Scientist: What kind of surface does this minibinder cover on the bacterial damage-inducible protein DinB? Here are the sequences.

Target: MATRQQLQQLFQFDLWSARKLTDTLLASSDFPEKAACFAFLSHIVNVQKHWFQRVVIIDLEPVDTWHEYEPGSLKRKARESAQLWIDLIGDHEVDLSAMISHRSSSGEERFLPIEEVCRHLIVHGQHHRAQVALMLGKGGVKAPKVDFNHFSQAEGVRRFYS

Starting binder: EVELDEEDYRELDREVNPVVKEIMKAYGAKLFPELGLSRGRRRVLLKAILRQEYGEIMRKEKAARLAAQ

Backbone model:
Amino acid sequence: MATRQQLQQLFQFDLWSARKLTDTLLASSDFPEKAACFAFLSHIVNVQKHWFQRVVIIDLEPVDTWHEYEPGSLKRKARESAQLWIDLIGDHEVDLSAMISHRSSSGEERFLPIEEVCRHLIVHGQHHRAQVALMLGKGGVKAPKVDFNHFSQAEGVRRFYS
Amino acid sequence: EVELDEEDYRELDREVNPVVKEIMKAYGAKLFPELGLSRGRRRVLLKAILRQEYGEIMRKEKAARLAAQ
């Protein structure tokens, strides 16, 4: 199973789509939902950093998952966050089946493997990027194609098997 | 802020990776002892810290170079 390579590819896709949407927003004329679009793009990065801290058990200040980065910094923050996860996934001394504690909204402590955290982060990111694409459309801005199939065509996704 | 391109990130890794390797070789078992991390997680955390520090230096140097143009 090429699970590590597949998860790394998903974080490459995550970064690629974040860059595409950020560039579209930076180039767009003003519209009412533009600030919310940037807030959602920041939120994706912050949730990735929150979970990264939980995986490495860092005693740091809690991540504000709704902290808003300056629009001009957002691509850098997305790159840095994706690279943290790509490095973690690529380190074969990191056991991706290792369990990480998570407290649900009801206060119940739950445990999930690191690889499920990775999948959650990718699905979470795509969920919010769909909201950004909808808000772009309401603002009269053509949203870029950020689905995985377009990523494969545009970037010539490096085939892990070739 | 100054944006790093893919060539800049490759240069960043060329600077960071040997330092990570030497620190892990010399002090790996002693890094972050109170966090209870496996060796792999210690290496990932160390690399994250160094990438952040070296990346800031690289951005500052690039910004200064562009401002001199």
């Amino acid at each position: 199973m090429a699970t590590r390579q597949q998860l790394q590819q998903l974080f490459q896709f995550d970064l690629w789509s974040a860059r595409k949407l950020t560039d579209t927003l930076l180039a767009s004329s003003d519209f009412p939902e533009k600030a919310a679009c940037f807030a959602f793009l920041s939120h994706i990065v912050n949730v990735q950093k929150h979970w990264f801290q939980r995986v490495v058990i860092i005693d740091l200040e809690p991540v504000d998952t709704w902290h808003e980065y300056e629009p001009g910094s957002l691509k850098r923050k997305a790159r840095e966050s994706a690279q943290l996860w790509i490095d973690l996934i690529g380190d074969h001394e990191v056991d991706l089946s290792a369990m990480i504690s998570h407290r649900s909204s009801s206060g119940e402590e739950r445990f999930l493997p690191i690889e499920e955290v990775c999948r959650h982060l990718i699905v979470h990111g795509q969920h919010h990027r769909a909201q950004v694409a909808l808000m772009l459309g309401k603002g009269g801005v053509k949203a870029p194609k950020v689905d995985f199939n377009h990523f494969s065509q545009a970037e010539g996704v490096r085939r892990f098997y070739s | 802020e100054v944006e790093l391109d893919e060539e800049d990130y490759r240069e960043l890794d060329r600077e960071v990776n040997p330092v990570v390797k030497e620190i892990m070789k010399a002090y790996g078992a002693k890094l972050f002892p109170e966090l209870g991390l496996s060796r792999g997680r210690r290496r990932v955390l160390l690399k994250a810290i160094l990438r952040q520090e070296y990346g800031e230096i690289m951005r500052k140097e690039k910004a200064a170079r562009l401002a001199a143009q």

Colleague: It covers a mostly helical face and the adjoining loops. The binder's second helix lies across a hydrophobic patch, including the target's Phe52 and Leu88, and an acidic stretch running from Glu80 to Glu93. Its N-terminal loop and first helix face the target's basic Lys75, Arg76 and Arg79. All the structures and outcomes here come from computation, with nothing measured experimentally.

Scientist: Take Y54L. The binder's Tyr54, in the second helix, has no steady target contact. Does the variant retain, exceed or fall short of the starting design's binding?

Colleague: It is predicted to exceed it, and becomes the running best. Leu54 has no steady contact either, so the interface doesn't explain the gain. Leucine favors helices and might help the binder hold its shape.

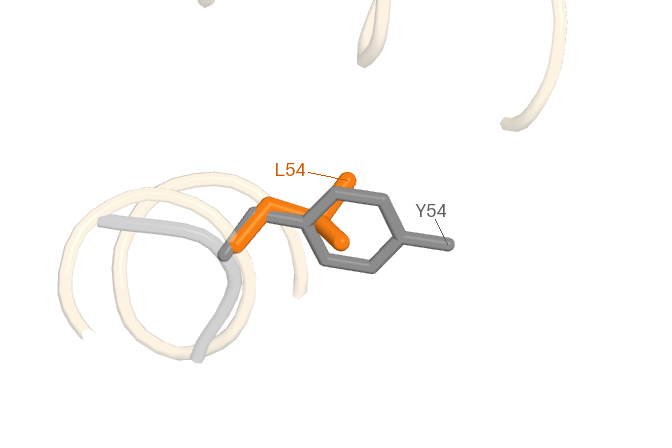
Y54L, with the old side chain gray and the new one orange; target residues, blue in these close-ups, are too distant to appear. Only one of the repeated predictions is pictured each time, with dashes for its possible hydrogen bonds; the text goes by what most predictions agree on, which may be fewer bonds.

Scientist: The binder's Asn17, in the first helix, also lacks a steady target contact. Is the interaction likely to be reinforced by N17S?

Colleague: No, it is predicted to stay much as it is. Ser17 is smaller, still polar and likewise without a steady partner. The running best keeps Asn17.

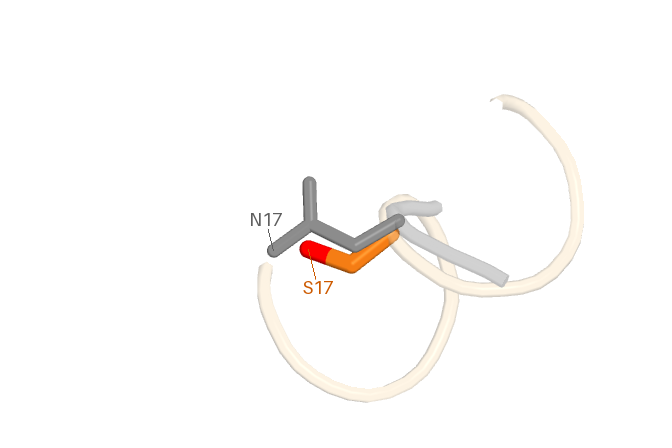
N17S, with no target residue near enough to draw.

Scientist: The binder's Arg59, in the second helix, forms a salt bridge with the target's Glu80 and rests against Arg76 despite their like charges. With R59K, should we expect improvement?

Colleague: No, expect no meaningful change. Lys59 keeps the bridge and the nearby like charge but stops packing against Arg76, and the binder's Glu3 loses its bridge to the target's Lys75. Preserving the positive charge may be enough here. Arg59 stays.

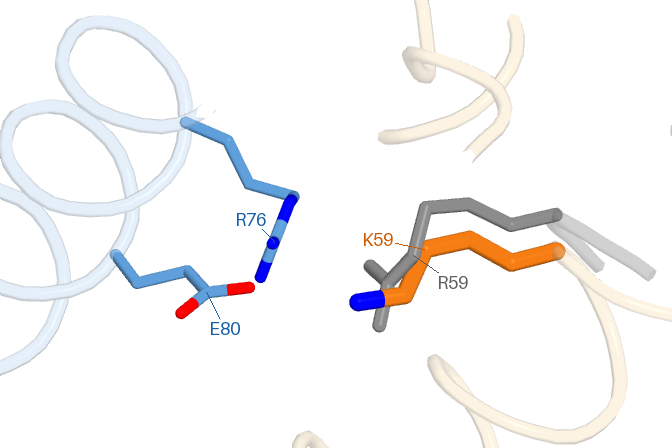
R59K beside the target's Arg76 and Glu80.

Scientist: In the same helix, the binder's Lys47 lies against the target's Asp87 and forms a salt bridge with it. Would ordering K47H give me a better binder?

Colleague: No, the prediction is a far worse one, with no reliable bound arrangement. Histidine is shorter and mostly uncharged at neutral pH, so it probably cannot replace lysine's pairing with the aspartate.

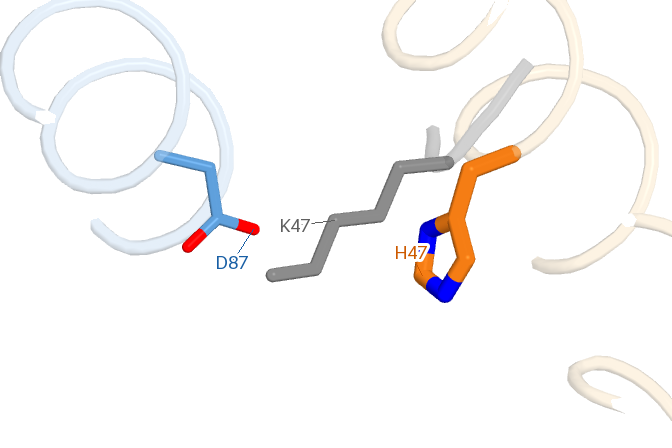
K47H with the target's Asp87.

Scientist: One turn along, the binder's Arg51 also bridges to Asp87 and packs against the target's Gln83. Is R51Q expected to increase affinity?

Colleague: No, a large decrease is expected, and the binder's placement becomes uncertain. Glutamine can form hydrogen bonds, but it lacks arginine's charge and reach, either of which could matter.

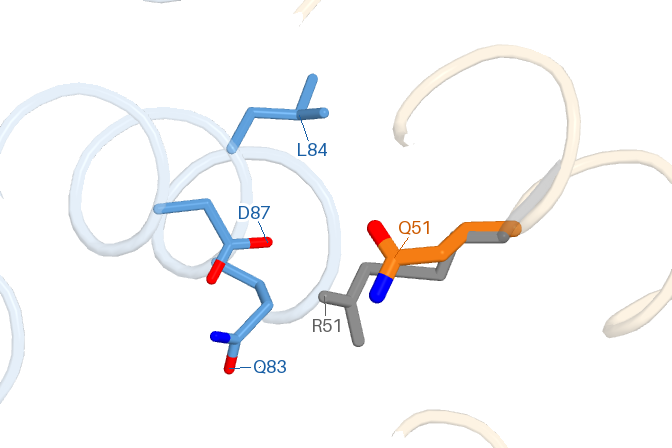
R51Q among the target's Gln83, Leu84 and Asp87.

Scientist: The binder's Val44, also in the second helix, nestles against the target's Phe52, Leu88 and Asp91. Would you estimate that V44Y improves, impairs or maintains binding?

Colleague: It likely impairs it severely, and no dependable complex is predicted. Valine seems to fill a snug, largely hydrophobic space where a bulky ring with a hydroxyl has no room.

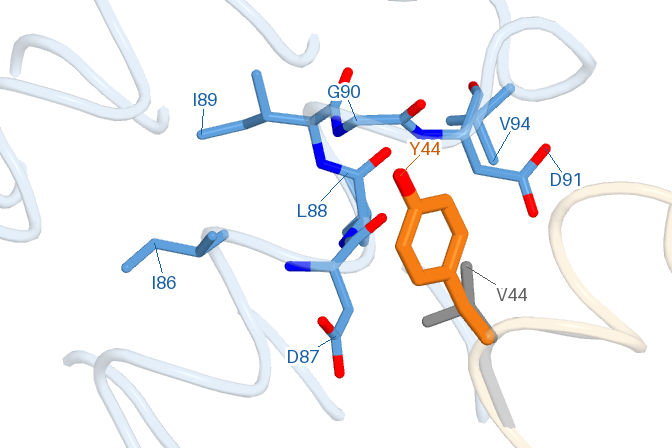
V44Y laid onto the earlier design's pose, near target residues including Asp87, Leu88, Asp91 and Val94.

Scientist: The binder's Asp13, in the first helix, has no steady target contact. Does D13E retain, exceed or fall short of the running best's binding?

Colleague: It exceeds it in the predictions, so the running best now carries Y54L/D13E. Glu13 comes near the target's Asp87, a like charge, which doesn't account for a gain. Glutamate suits helices better than aspartate, so the benefit may lie within the binder.

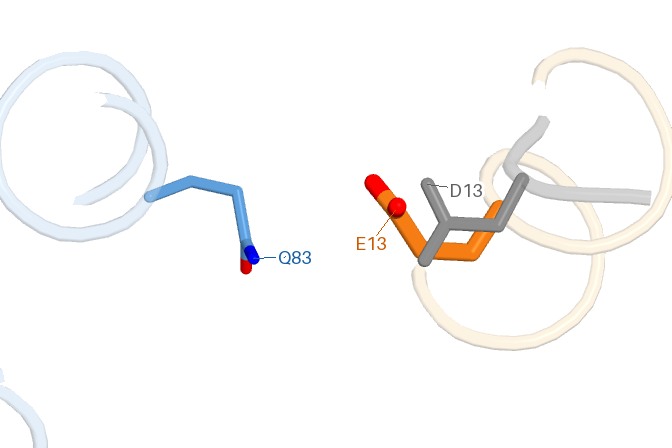
D13E with the target's Gln83.

Scientist: Return to the binder's Arg51, which touches the target's Gln83 and pairs with Asp87. Is the interaction likely to be reinforced by R51K?

Colleague: No, it is predicted to be badly undermined. Lys51 keeps the salt bridge but loses the packing against Gln83. Together with the glutamine result, this suggests that charge alone is insufficient and that arginine's length and broad, flat guanidinium group matter.

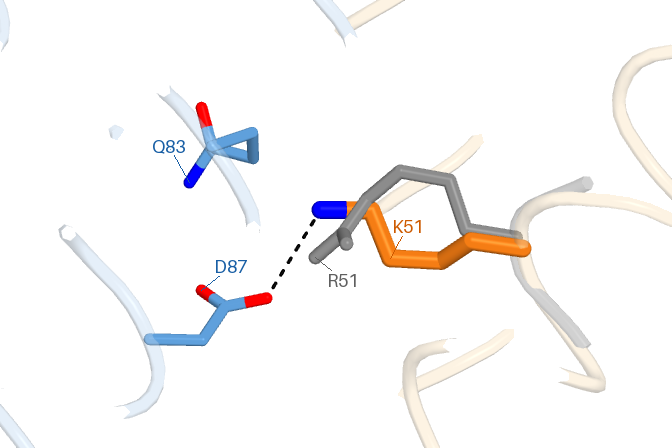
R51K with the target's Gln83 and Asp87.

Scientist: The binder's Gly40, early in the second helix, only grazes the target's Asp91, Glu93 and Val94. If we introduced G40H, should we expect improvement?

Colleague: No, expect a steep decline, with no convincing bound position. The helix probably approaches this target loop so closely that an imidazole ring would force them apart. A residue with little contact can still matter by being small.

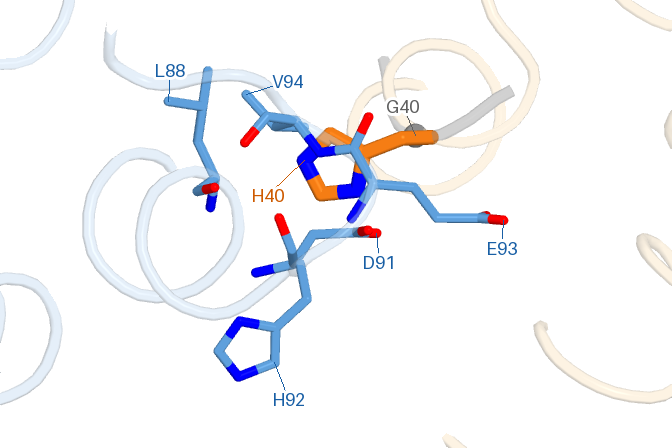
G40H laid onto the earlier design's pose, beside the target's Leu88, Asp91, His92, Glu93 and Val94.

Scientist: The binder's Tyr9, in the first helix, packs against the target's Arg79. Would ordering Y9E give me a better binder?

Colleague: No, a much worse one is predicted, and its position on the target is unresolved. Glutamate could in principle pair with arginine, but that seems a poor replacement for a flat ring lying against the side chain.

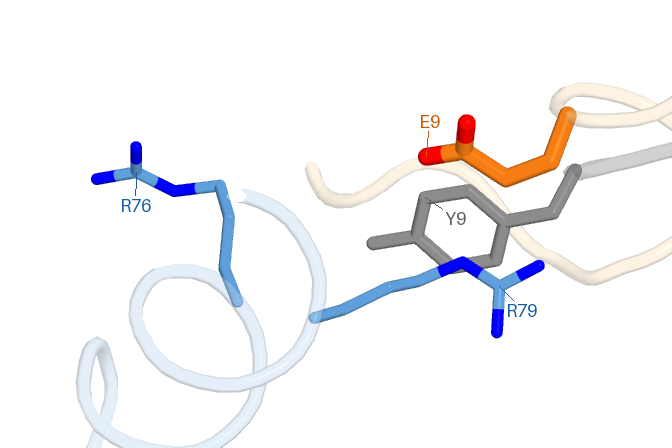
Y9E near the target's Arg76 and Arg79.

Scientist: Is Y9L, at that same contact between Tyr9 and the target's Arg79, expected to increase affinity?

Colleague: No, a sharp decrease is expected, again without a trustworthy complex. Since neither a hydrophobic nor an acidic replacement serves, the site probably favors the aromatic ring, which can make a cation–pi interaction with arginine.

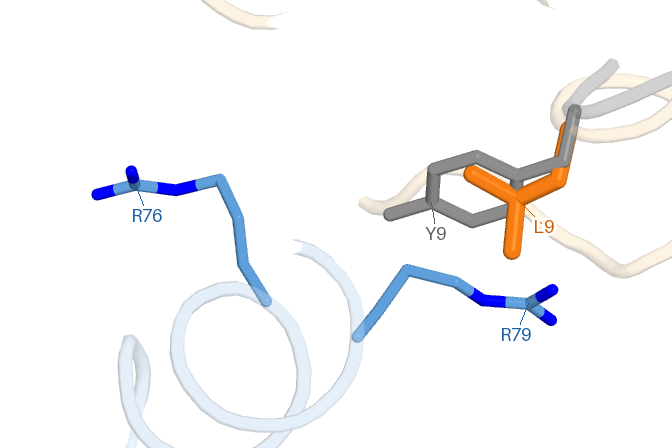
Y9L laid onto the earlier design's pose, near the target's Arg76 and Arg79.

Scientist: Consider N17S on the present running best, where the binder's Asn17 has no steady target contact. Would you estimate that it improves, impairs or maintains binding?

Colleague: It likely improves it greatly, and the running best becomes Y54L/D13E/N17S. Ser17 gains no steady contact, so the cause is unclear. The only difference from the earlier, neutral attempt is the binder's Glu13, one helical turn away, which suggests that the two positions influence each other.

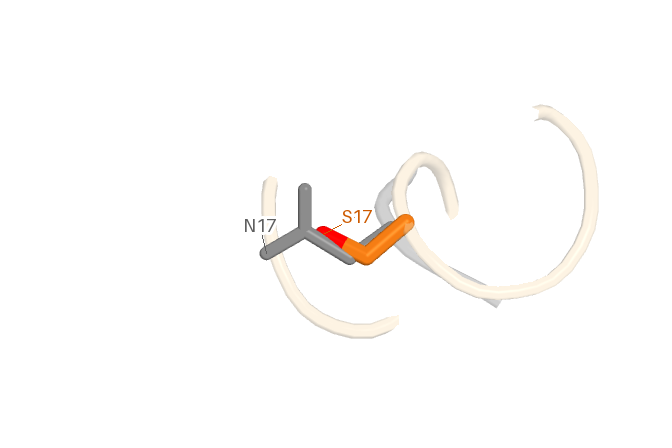
N17S in the Glu13 background, with no target residue near enough to draw.

Scientist: With Ser17 in place, the binder's Tyr9 still rests on the target's Arg79. Does Y9E retain, exceed or fall short of the running best's binding?

Colleague: It is predicted to fall far short, once more with no settled placement. The gain elsewhere in the helix apparently cannot make up for losing the ring.

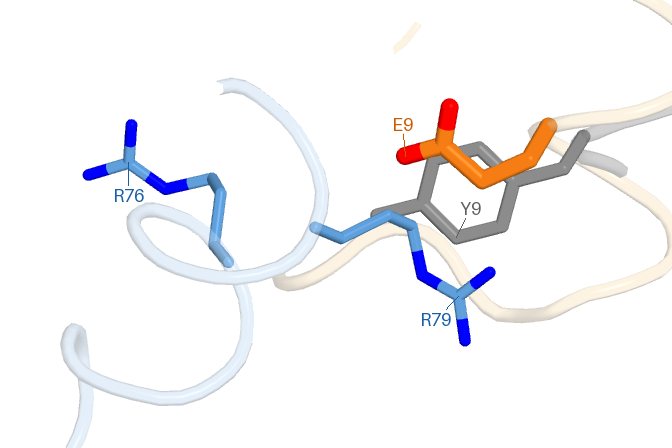
Y9E in the Ser17 background, near the target's Arg76 and Arg79.

Scientist: The binder's Arg59 still pairs with the target's Glu80 and lies against Arg76. Is the interaction likely to be reinforced by R59M?

Colleague: No, it is predicted to be undermined. Met59 packs against Arg76 and removes the like-charge pairing, but gives up the bridge to Glu80. Lysine kept that bridge and held level, so the bridge seems the more valuable contact.

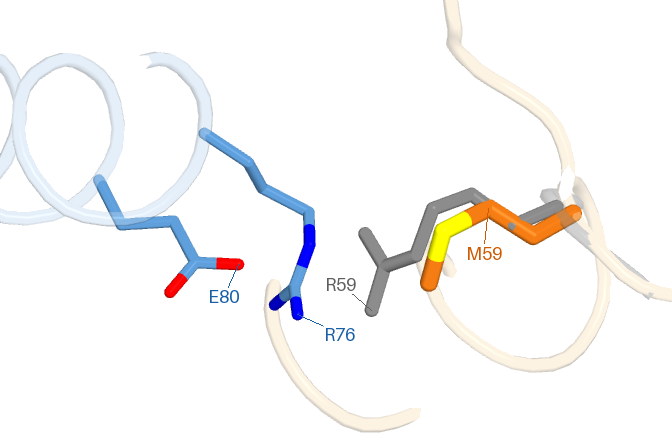
R59M beside the target's Arg76 and Glu80.

Scientist: The binder's Glu3, in the N-terminal loop, forms a salt bridge with the target's Lys75. If we introduced E3R, should we expect improvement?

Colleague: No, expect a decline. Arg3 puts a positive charge beside Lys75, probably turning attraction into repulsion. Glu3 stays.

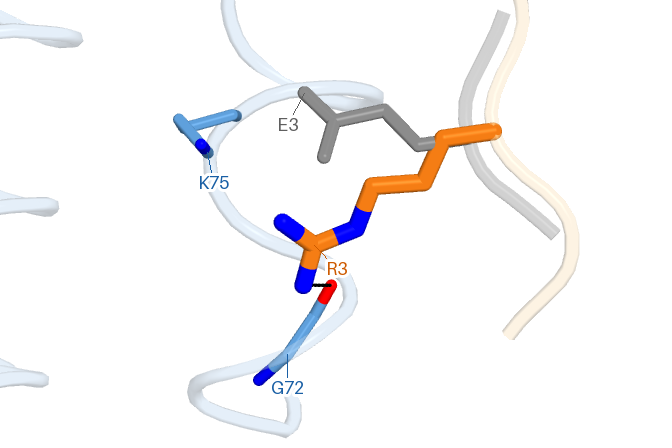
E3R near the target's Gly72 and Lys75.

Scientist: The binder's Arg41, in the second helix, packs against the target's Val55 and hydrogen-bonds to its backbone. Would ordering R41K give me a better binder?

Colleague: No, an equivalent one is predicted. Lys41 keeps both interactions, so a long side chain ending in a hydrogen-bond donor seems sufficient. Elsewhere, the binder's Glu1 and Val44 pick up packing against the target's Ser73 and Asp87 respectively, while its Leu45 loses touch with the target's Val56. The running best keeps Arg41.

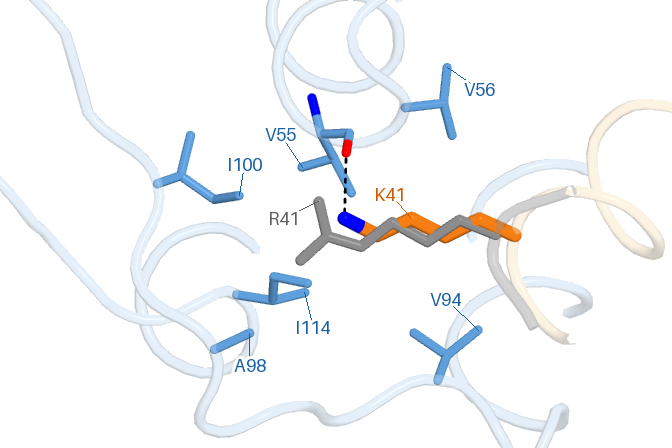
R41K with target residues including Val55, Val56, Val94 and Ile100.

Scientist: Which design comes out best overall?

Colleague: The one carrying Y54L/D13E/N17S. It has a confidently modelled interface and is predicted to bind far better than the start.

Final binder: EVELDEEDYRELEREVSPVVKEIMKAYGAKLFPELGLSRGRRRVLLKAILRQELGEIMRKEKAARLAAQ

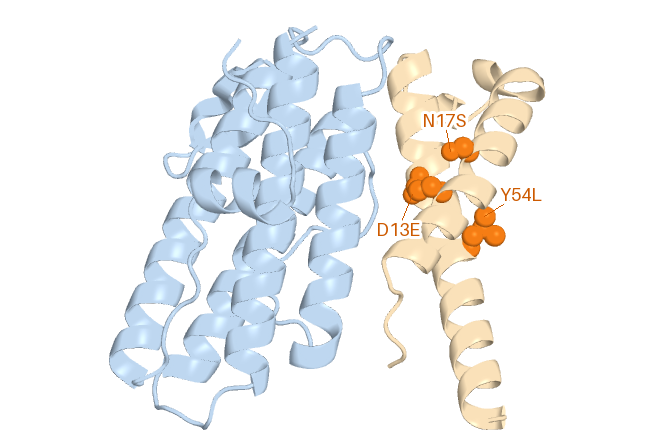
The final complex, with the target pale blue, the binder pale orange and the side chains changed by Y54L/D13E/N17S as orange spheres.

Scientist: So what does this target want from a binder?

Colleague: The predictions favor positive side chains along its acidic stretch: the binder's Lys47 and specifically Arg51 at the target's Asp87, and arginine or lysine at binder position 59 for Glu80. The binder's Arg39 and Arg43 also bridge to this stretch, though neither is varied here.

At the hydrophobic patch, they favor a compact Val44 in the binder, with Gly40 allowing a close approach and arginine or lysine at 41 reaching the target's Val55 backbone. On the basic side, they favor the binder's aromatic Tyr9 against Arg79 and its acidic Glu3 opposite Lys75.

The changes to avoid are bulk at binder positions 40 and 44, loss of the ring at 9, lysine or glutamine at 51, loss of charge at 47 or 59, and charge reversal at 3. The predicted gains come from Leu54, Glu13 and Ser17, outside the binder's main contacts, with Ser17 helping only once Glu13 is present.